Designing a nanobody against a LuxR-family regulator

This site posed a problem of mixed chemistry: a binder had to cover greasy helical side chains while accommodating acidic, basic and polar groups close by. The target was a LuxR C-terminal-related transcriptional regulator from Dyadobacter, possibly a single domain of it. The structures were computed, not measured, so every binding effect is a prediction.

Target sequence: MPDFTESEENASLSDSPVTELTFREWEVLLLISEDRGNKDIAVITSLKIESIRSMRNRIGDKLMLKGHNTLAQFARQHRRALRQLFQVLFLPRRCQ

Starting nanobody: QVQLVESGGGVVQTGDSLMLSCTVSGHTSSIFLRGWFRQTPRKQREFVAAINTRSGRTIYGNSVKGRFTVSRDNAKNMVYLRMNSLKPEDTAVYFCAVFDFSLDPGDSDELKIYWGQGTQVTVSS

Folding the sequences together gives this model.
Amino acid sequence: MPDFTESEENASLSDSPVTELTFREWEVLLLISEDRGNKDIAVITSLKIESIRSMRNRIGDKLMLKGHNTLAQFARQHRRALRQLFQVLFLPRRCQ
Amino acid sequence: QVQLVESGGGVVQTGDSLMLSCTVSGHTSSIFLRGWFRQTPRKQREFVAAINTRSGRTIYGNSVKGRFTVSRDNAKNMVYLRMNSLKPEDTAVYFCAVFDFSLDPGDSDELKIYWGQGTQVTVSS
Repeated sequence: MPDFTESEENASLSDSPVTELTFREWEVLLLISEDRGNKDIAVITSLKIESIRSMRNRIGDKLMLKGHNTLAQFARQHRRALRQLFQVLFLPRRCQ
Repeated sequence: QVQLVESGGGVVQTGDSLMLSCTVSGHTSSIFLRGWFRQTPRKQREFVAAINTRSGRTIYGNSVKGRFTVSRDNAKNMVYLRMNSLKPEDTAVYFCAVFDFSLDPGDSDELKIYWGQGTQVTVSS
């Protein structure tokens, strides 16, 4: 019988909250939530289109979202929560 | 409902260490991100640190990275903030926070943050 006990690093990936994404991955995720296609995302981020495809795969893996359309559906469905969390975690609060 | 109780604040000197604690209680099957914010009277709350209580991964604000450590004790349902090399700039009210949201399809798309009452940390020159 196979044993599916995983390492602590793999258990971290199985928990897959969006807070495990890098800043760059967050930017891509938010653009996906705005229904941007890969060409638009590549232009906006100044990355090659192949890099965008690779990042979408990594984002999907971290969030445990299988299939190409499941990431886009997830991002659109949670757009407001994702934007709010991104702002809280990464954008500087007003400080003058 | 979620309840947060902070402790461990106080007055210390520059260079000292201090540890804050937060007890988290209440039912939440989807809340796994917990953390710390701080606020001075003239600024909005600043993110300090967070930990995913299931994976153990941590995120730190740039101003505290390398000096502060967030940790957890899941058996006691507690989150800690160890603050080393304290500076007068670290003087603030520190708030424990939990982030309530779901990543599952069909669930709410709104982030809700539950806050504790805050605990004062004062760092003297």

Numbering ran sequentially along each chain, without an antibody scheme. Each mutant was built on and compared with the template, the best design up to that point. Substitutions and CDR (binding loop) positions always refer to the binder.

1. Phe32Tyr in CDR1 was paired with Asp109Trp in CDR3. Phe32 had grazed target Asp15, while Asp109 had lain against target His78 and formed a salt bridge with Arg80. With both substitutions, predicted binding went up sharply, and this mutant became the template. The pose shifted, and Tyr32 packed on target Ser14 and Asp15, with a backbone hydrogen bond to Ser14. Trp109 gave up the salt bridge but covered target Ala11, Ser12 and His78, keeping a backbone bond to Ala81. Broader packing may have outweighed the lost charge pair.

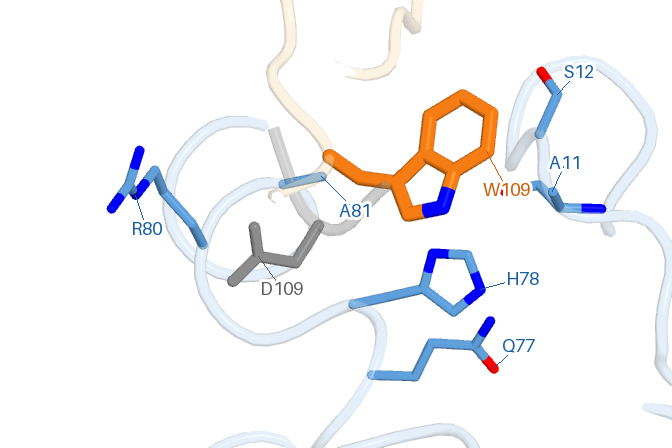
Asp109Trp near target Ala11, Ser12, His78 and Arg80, with the old side chain gray, the new one orange and target residues blue. These views use one predicted model apiece and draw its polar contacts as dashes; the discussion ignores those that don't recur across predictions.

2. Phe101Leu and Glu110Lys both lay in CDR3. Phe101 had packed on target Leu13, Ser14, Ala81 and Leu85, and Glu110 had a salt bridge to target Arg80 and a hydrogen bond to Gln84. Once the binder acquired these substitutions, the complex was predicted to be far less stable. No reliable pose emerged. Lysine facing an arginine could have been repulsive, and leucine offered less surface than the ring.

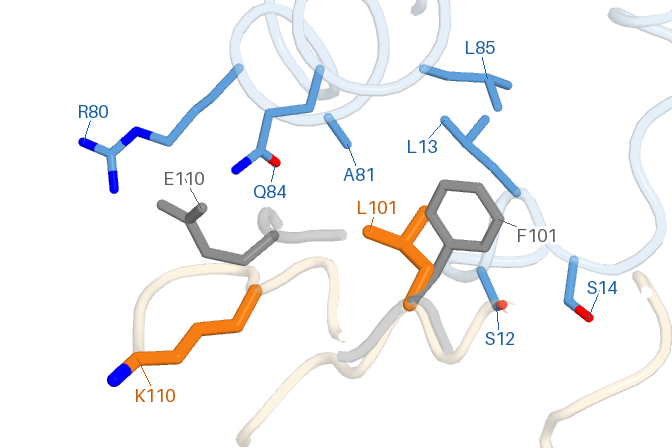
Phe101Leu and Glu110Lys, laid onto the template's pose, near target Leu13, Arg80, Gln84 and Leu85.

3. Tyr32Phe was combined with Arg54Thr in CDR2. Tyr32 had rested on target Ser14 and Asp15, and Arg54 had formed a salt bridge with Asp15. The prediction: a worse binder. Phe32 packed on target Ser14, Thr19 and Leu85 without the backbone hydrogen bond, and Thr54 made no steady contact. Binder Ser30 and Asn52 also lost their bonds to target Ser14, so weakened polar anchoring was a plausible cause.

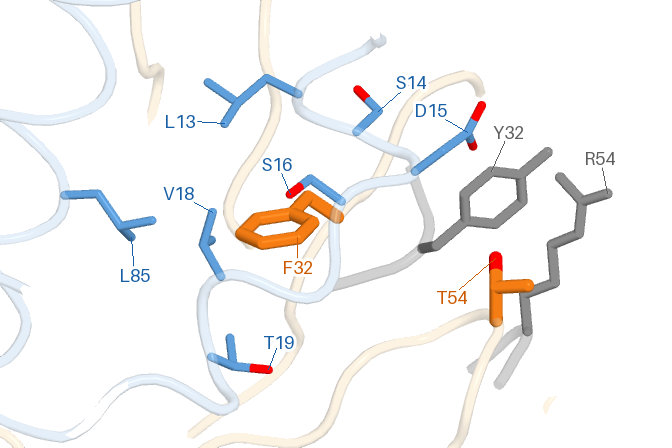
Tyr32Phe and Arg54Thr near target Ser14, Asp15, Thr19 and Leu85.

4. Arg54Lys came with Ser108Glu in CDR3. Arg54 had paired with target Asp15, whereas Ser108 had only brushed target Arg80. Through these substitutions the predicted affinity rose, and the mutant became the template. Lys54 kept the salt bridge and also packed on Asp15, while Glu108 packed on Arg80 and formed a new salt bridge with it. Matching charges probably helped, though neither substitution was tested alone.

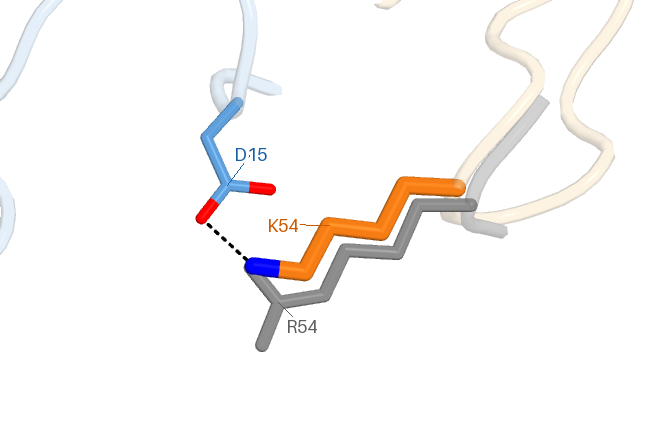
Arg54Lys beside target Asp15.

5. Arg34Lys in CDR1 and Gly106Ser in CDR3 replaced residues that had no steady target contact. When they were made, predicted binding went down. Neither new residue engaged the target, but binder Tyr32 left target Asp15 for Ser16, Val18 and Thr19, and binder Ser30 and Asn52 lost their bonds to Ser14. The contacts offered no clear explanation, although an effect on loop shape was possible.

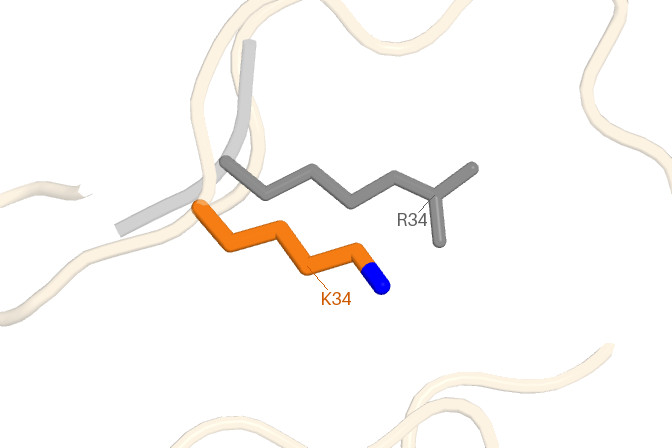
Arg34Lys, with no target residue close enough to be drawn.

6. Phe99Leu and Asp100Arg altered neighbors in CDR3. Phe99 had packed on target Leu85 and Val88, and Asp100 had no steady partner. With this pair, the modeled complex was more stable, and the mutant became the template. Leu99 only skimmed Leu85 and Val88, and Arg100 made no lasting contact. Binder Tyr32 now packed on target Thr19 and hydrogen-bonded to the Ser16 backbone. A similar rearrangement had accompanied a loss in mutant 5, so the contacts did not account for the gain.

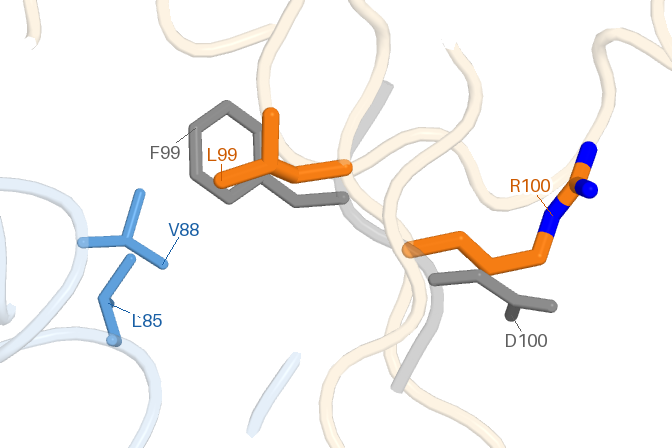
Phe99Leu and Asp100Arg near target Leu85 and Val88.

7. Glu108Ser was joined by Trp109Pro. In this template Glu108 had simply packed on target Arg80, and Trp109 on target His78. The modeled result: a much worse binder, with no dependable pose. Serine had served at 108 in earlier templates, which cast more suspicion on proline, a residue that removed the large ring and restricted the backbone.

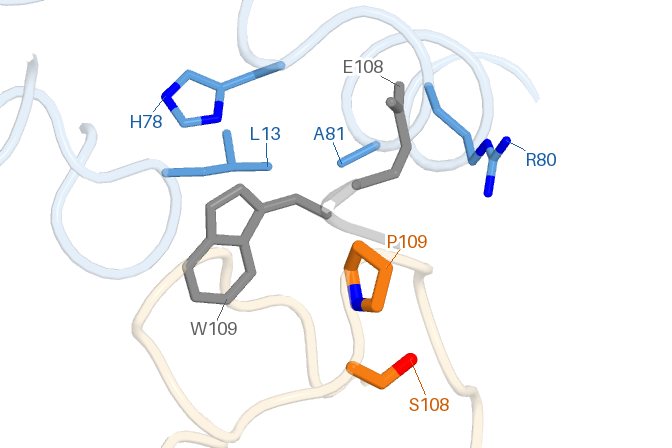
Glu108Ser and Trp109Pro near target Leu13, His78, Arg80 and Ala81.

8. Tyr32His was paired with Ser55Asn in CDR2. Tyr32 had packed on target Ser14 and Thr19 and bonded to the Ser16 backbone, while Ser55 had lightly touched target Glu20. Modified in this way, the binder's predicted affinity fell steeply. The pose moved, His32 only grazed target Ser14 and Asp15, and Asn55 had no steady contact. The smaller, more polar histidine probably could not replace tyrosine's packing and reach.

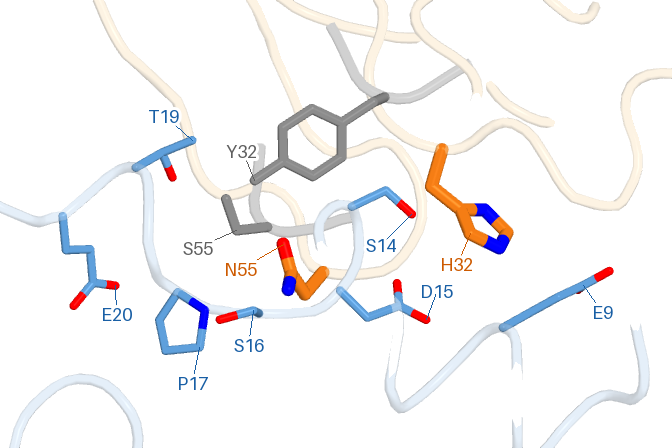
Tyr32His and Ser55Asn near target Ser14, Asp15, Ser16, Thr19 and Glu20.

9. Arg57Glu in CDR2 accompanied Phe101Leu. Arg57 had formed a salt bridge with target Glu20, and Phe101 had packed on target Leu13 and Ala81. When both were introduced, predicted binding dropped a long way. Glu57 put a negative charge beside Glu20, and Leu101 touched target Leu13 and Ser14 but not Ala81. Repulsion and poorer packing were both likely contributors.

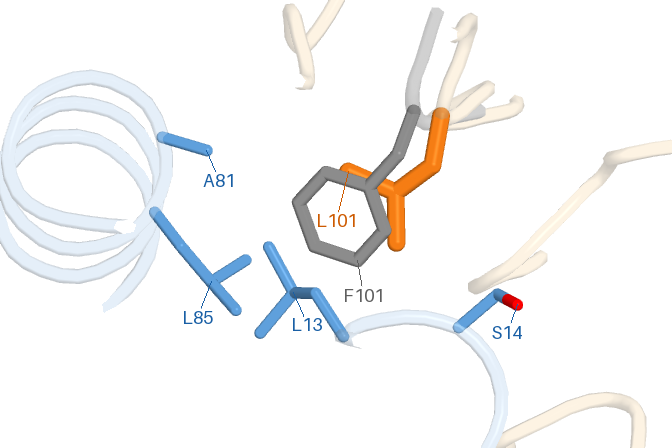
Phe101Leu near target Leu13, Ser14, Ala81 and Leu85.

10. Lys54Arg was combined with Leu99Val. Lys54 had paired with target Asp15, and Leu99 had sat at the edge of target Leu85 and Val88. Given these substitutions, the complex was expected to be much less stable. No trustworthy pose was found. Arginine had already bridged to Asp15 in earlier templates, so the short, beta-branched valine was the likelier culprit, perhaps through loop conformation.

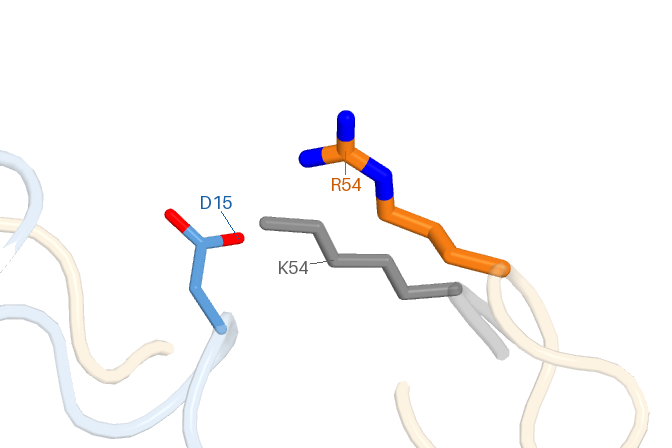
Lys54Arg, laid onto the template's pose, beside target Asp15.

11. Arg57Asn and Phe101Tyr replaced the arginine paired with target Glu20 and the ring resting on target Leu13 and Ala81. The computed outcome: a far worse binder. Asn57 still hydrogen-bonded to Glu20, and Tyr101 packed on target Leu13, Ser14 and Ala81. A neutral hydrogen bond may have been a poor exchange for the salt bridge, and the added hydroxyl may have suited this largely nonpolar patch badly.

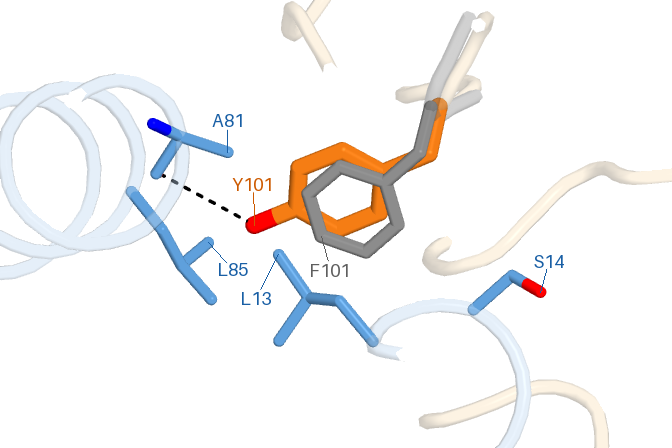
Phe101Tyr near target Leu13, Ser14, Ala81 and Leu85.

12. Leu99Tyr came with Phe101Ile. Leu99 had just reached target Leu85 and Val88, and Phe101 had covered target Leu13 and Ala81. Through this pair of changes, modeled affinity fell greatly, and the binder found no convincing pose. Phenylalanine had fitted at 99 earlier, so ring size alone was an unlikely cause. The hydroxyl at 99 or the loss of the flat ring at 101 could have been responsible.

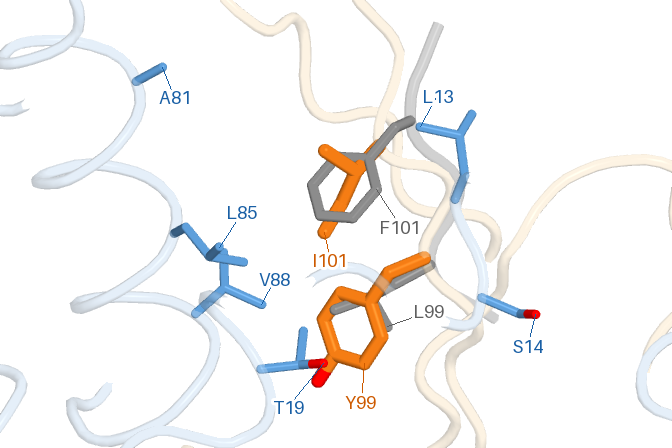
Leu99Tyr and Phe101Ile near target Leu13, Ala81, Leu85 and Val88.

13. Tyr32Leu was paired with Asn52Gly in CDR2. Tyr32 had engaged target Ser14, Ser16 and Thr19, and Asn52 had hydrogen-bonded to Thr19. With these substitutions made, predicted binding went down. Leu32 packed on target Thr19 and Leu85, and Gly52 had no steady contact. New contacts elsewhere, including binder Leu33 on target Leu89, apparently did not make up for the lost hydrogen bonds.

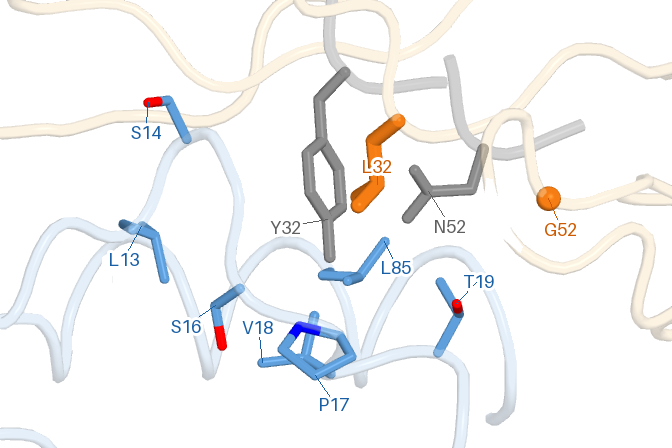
Tyr32Leu and Asn52Gly near target Ser14, Ser16, Thr19 and Leu85.

14. Glu108Pro and Leu111Phe both changed CDR3. Glu108 had leaned on target Arg80, while Leu111 had packed on target Gln84 and Leu85, its backbone bonded to Gln84. Once the binder carried both, the computed complex was far less stable and had no well-defined pose. Proline might have distorted the loop, or phenylalanine might have crowded the target helix.

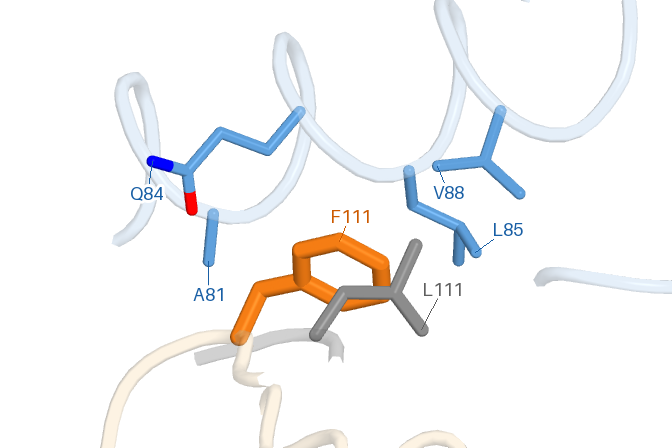
Leu111Phe near target Ala81, Gln84, Leu85 and Val88.

15. Tyr32Ile and Leu33Thr altered adjacent CDR1 residues. Both had packed on target Thr19, with Tyr32 also reaching target Ser14 and Ser16. The prediction: a much worse binder, again lacking a credible pose. The shorter, beta-branched side chains may have left Thr19 poorly covered, and isoleucine had no hydroxyl to offer Ser16.

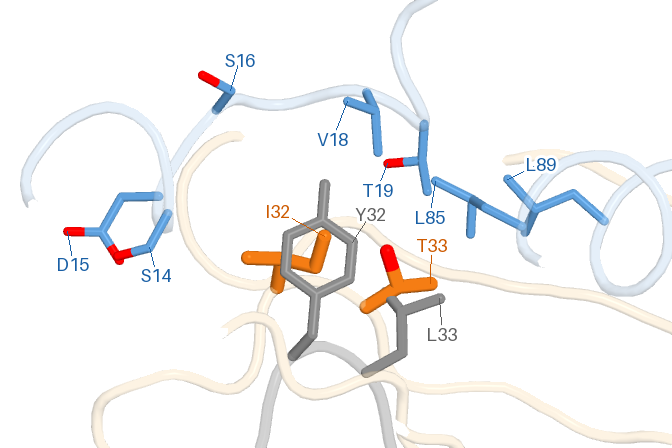
Tyr32Ile and Leu33Thr near target Ser14, Ser16, Thr19 and Leu85.

16. Tyr32Phe and Phe101Tyr moved a hydroxyl from one binder ring to another. Tyr32 had bonded to the target Ser16 backbone, and Phe101 had packed on target Leu13 and Ala81. Through this exchange, predicted affinity fell sharply. Phe32 packed on target Ser14 and Leu85 but lost the Ser16 bond, while Tyr101 kept its packing and gained a hydrogen bond to the Ala81 backbone. The hydroxyl seemed more useful at 32, although the two effects were not separated.

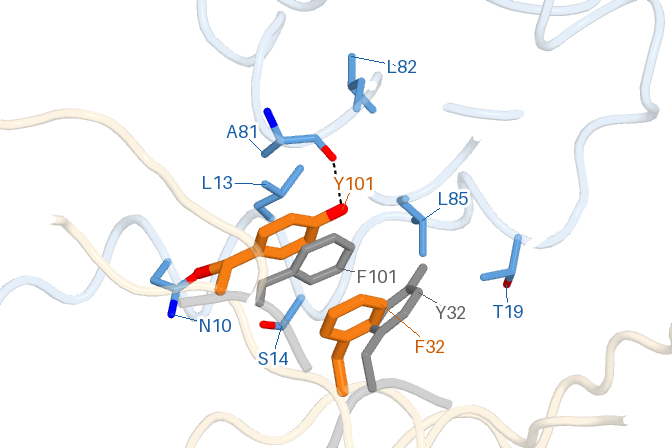
Tyr32Phe and Phe101Tyr near target Leu13, Ser14, Thr19, Ala81 and Leu85.

The best design overall was mutant 6, which carried Phe32Tyr, Arg54Lys, Phe99Leu, Asp100Arg, Ser108Glu and Asp109Trp. It was predicted to bind far better than the starting nanobody, with a confidently modeled interface.

Final sequence: QVQLVESGGGVVQTGDSLMLSCTVSGHTSSIYLRGWFRQTPRKQREFVAAINTKSGRTIYGNSVKGRFTVSRDNAKNMVYLRMNSLKPEDTAVYFCAVLRFSLDPGDEWELKIYWGQGTQVTVSS

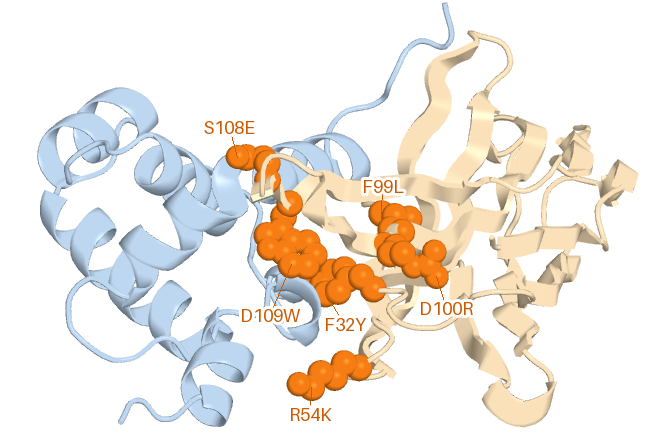
The whole final complex, with the target pale blue, the binder pale orange and side chains that differ from the start shown as orange spheres.

Because substitutions always came in pairs, preferences at single positions remained inferences. The predictions favored aromatic binder residues matched to their surroundings: Tyr32 against target Ser14, Ser16 and Thr19, Phe101 on Leu13 and Ala81, and Trp109 on His78. They also favored complementary charges, with binder Lys54 and Arg57 facing target Asp15 and Glu20, and binder Glu108 and Glu110 beside target Arg80. Binder Leu33, Asn52 and Ile59 surrounded target Thr19, while binder Phe37, Phe47, Leu111 and Ile113 supplied nonpolar cover along target Leu85, Val88 and Leu89.

The predictions argued against replacing Tyr32 or Phe101, even with close relatives, and against removing or reversing the charges at 54, 57 and 110. Prolines at 108 or 109 and valine or tyrosine at 99 also appeared only in mutants predicted to bind far worse.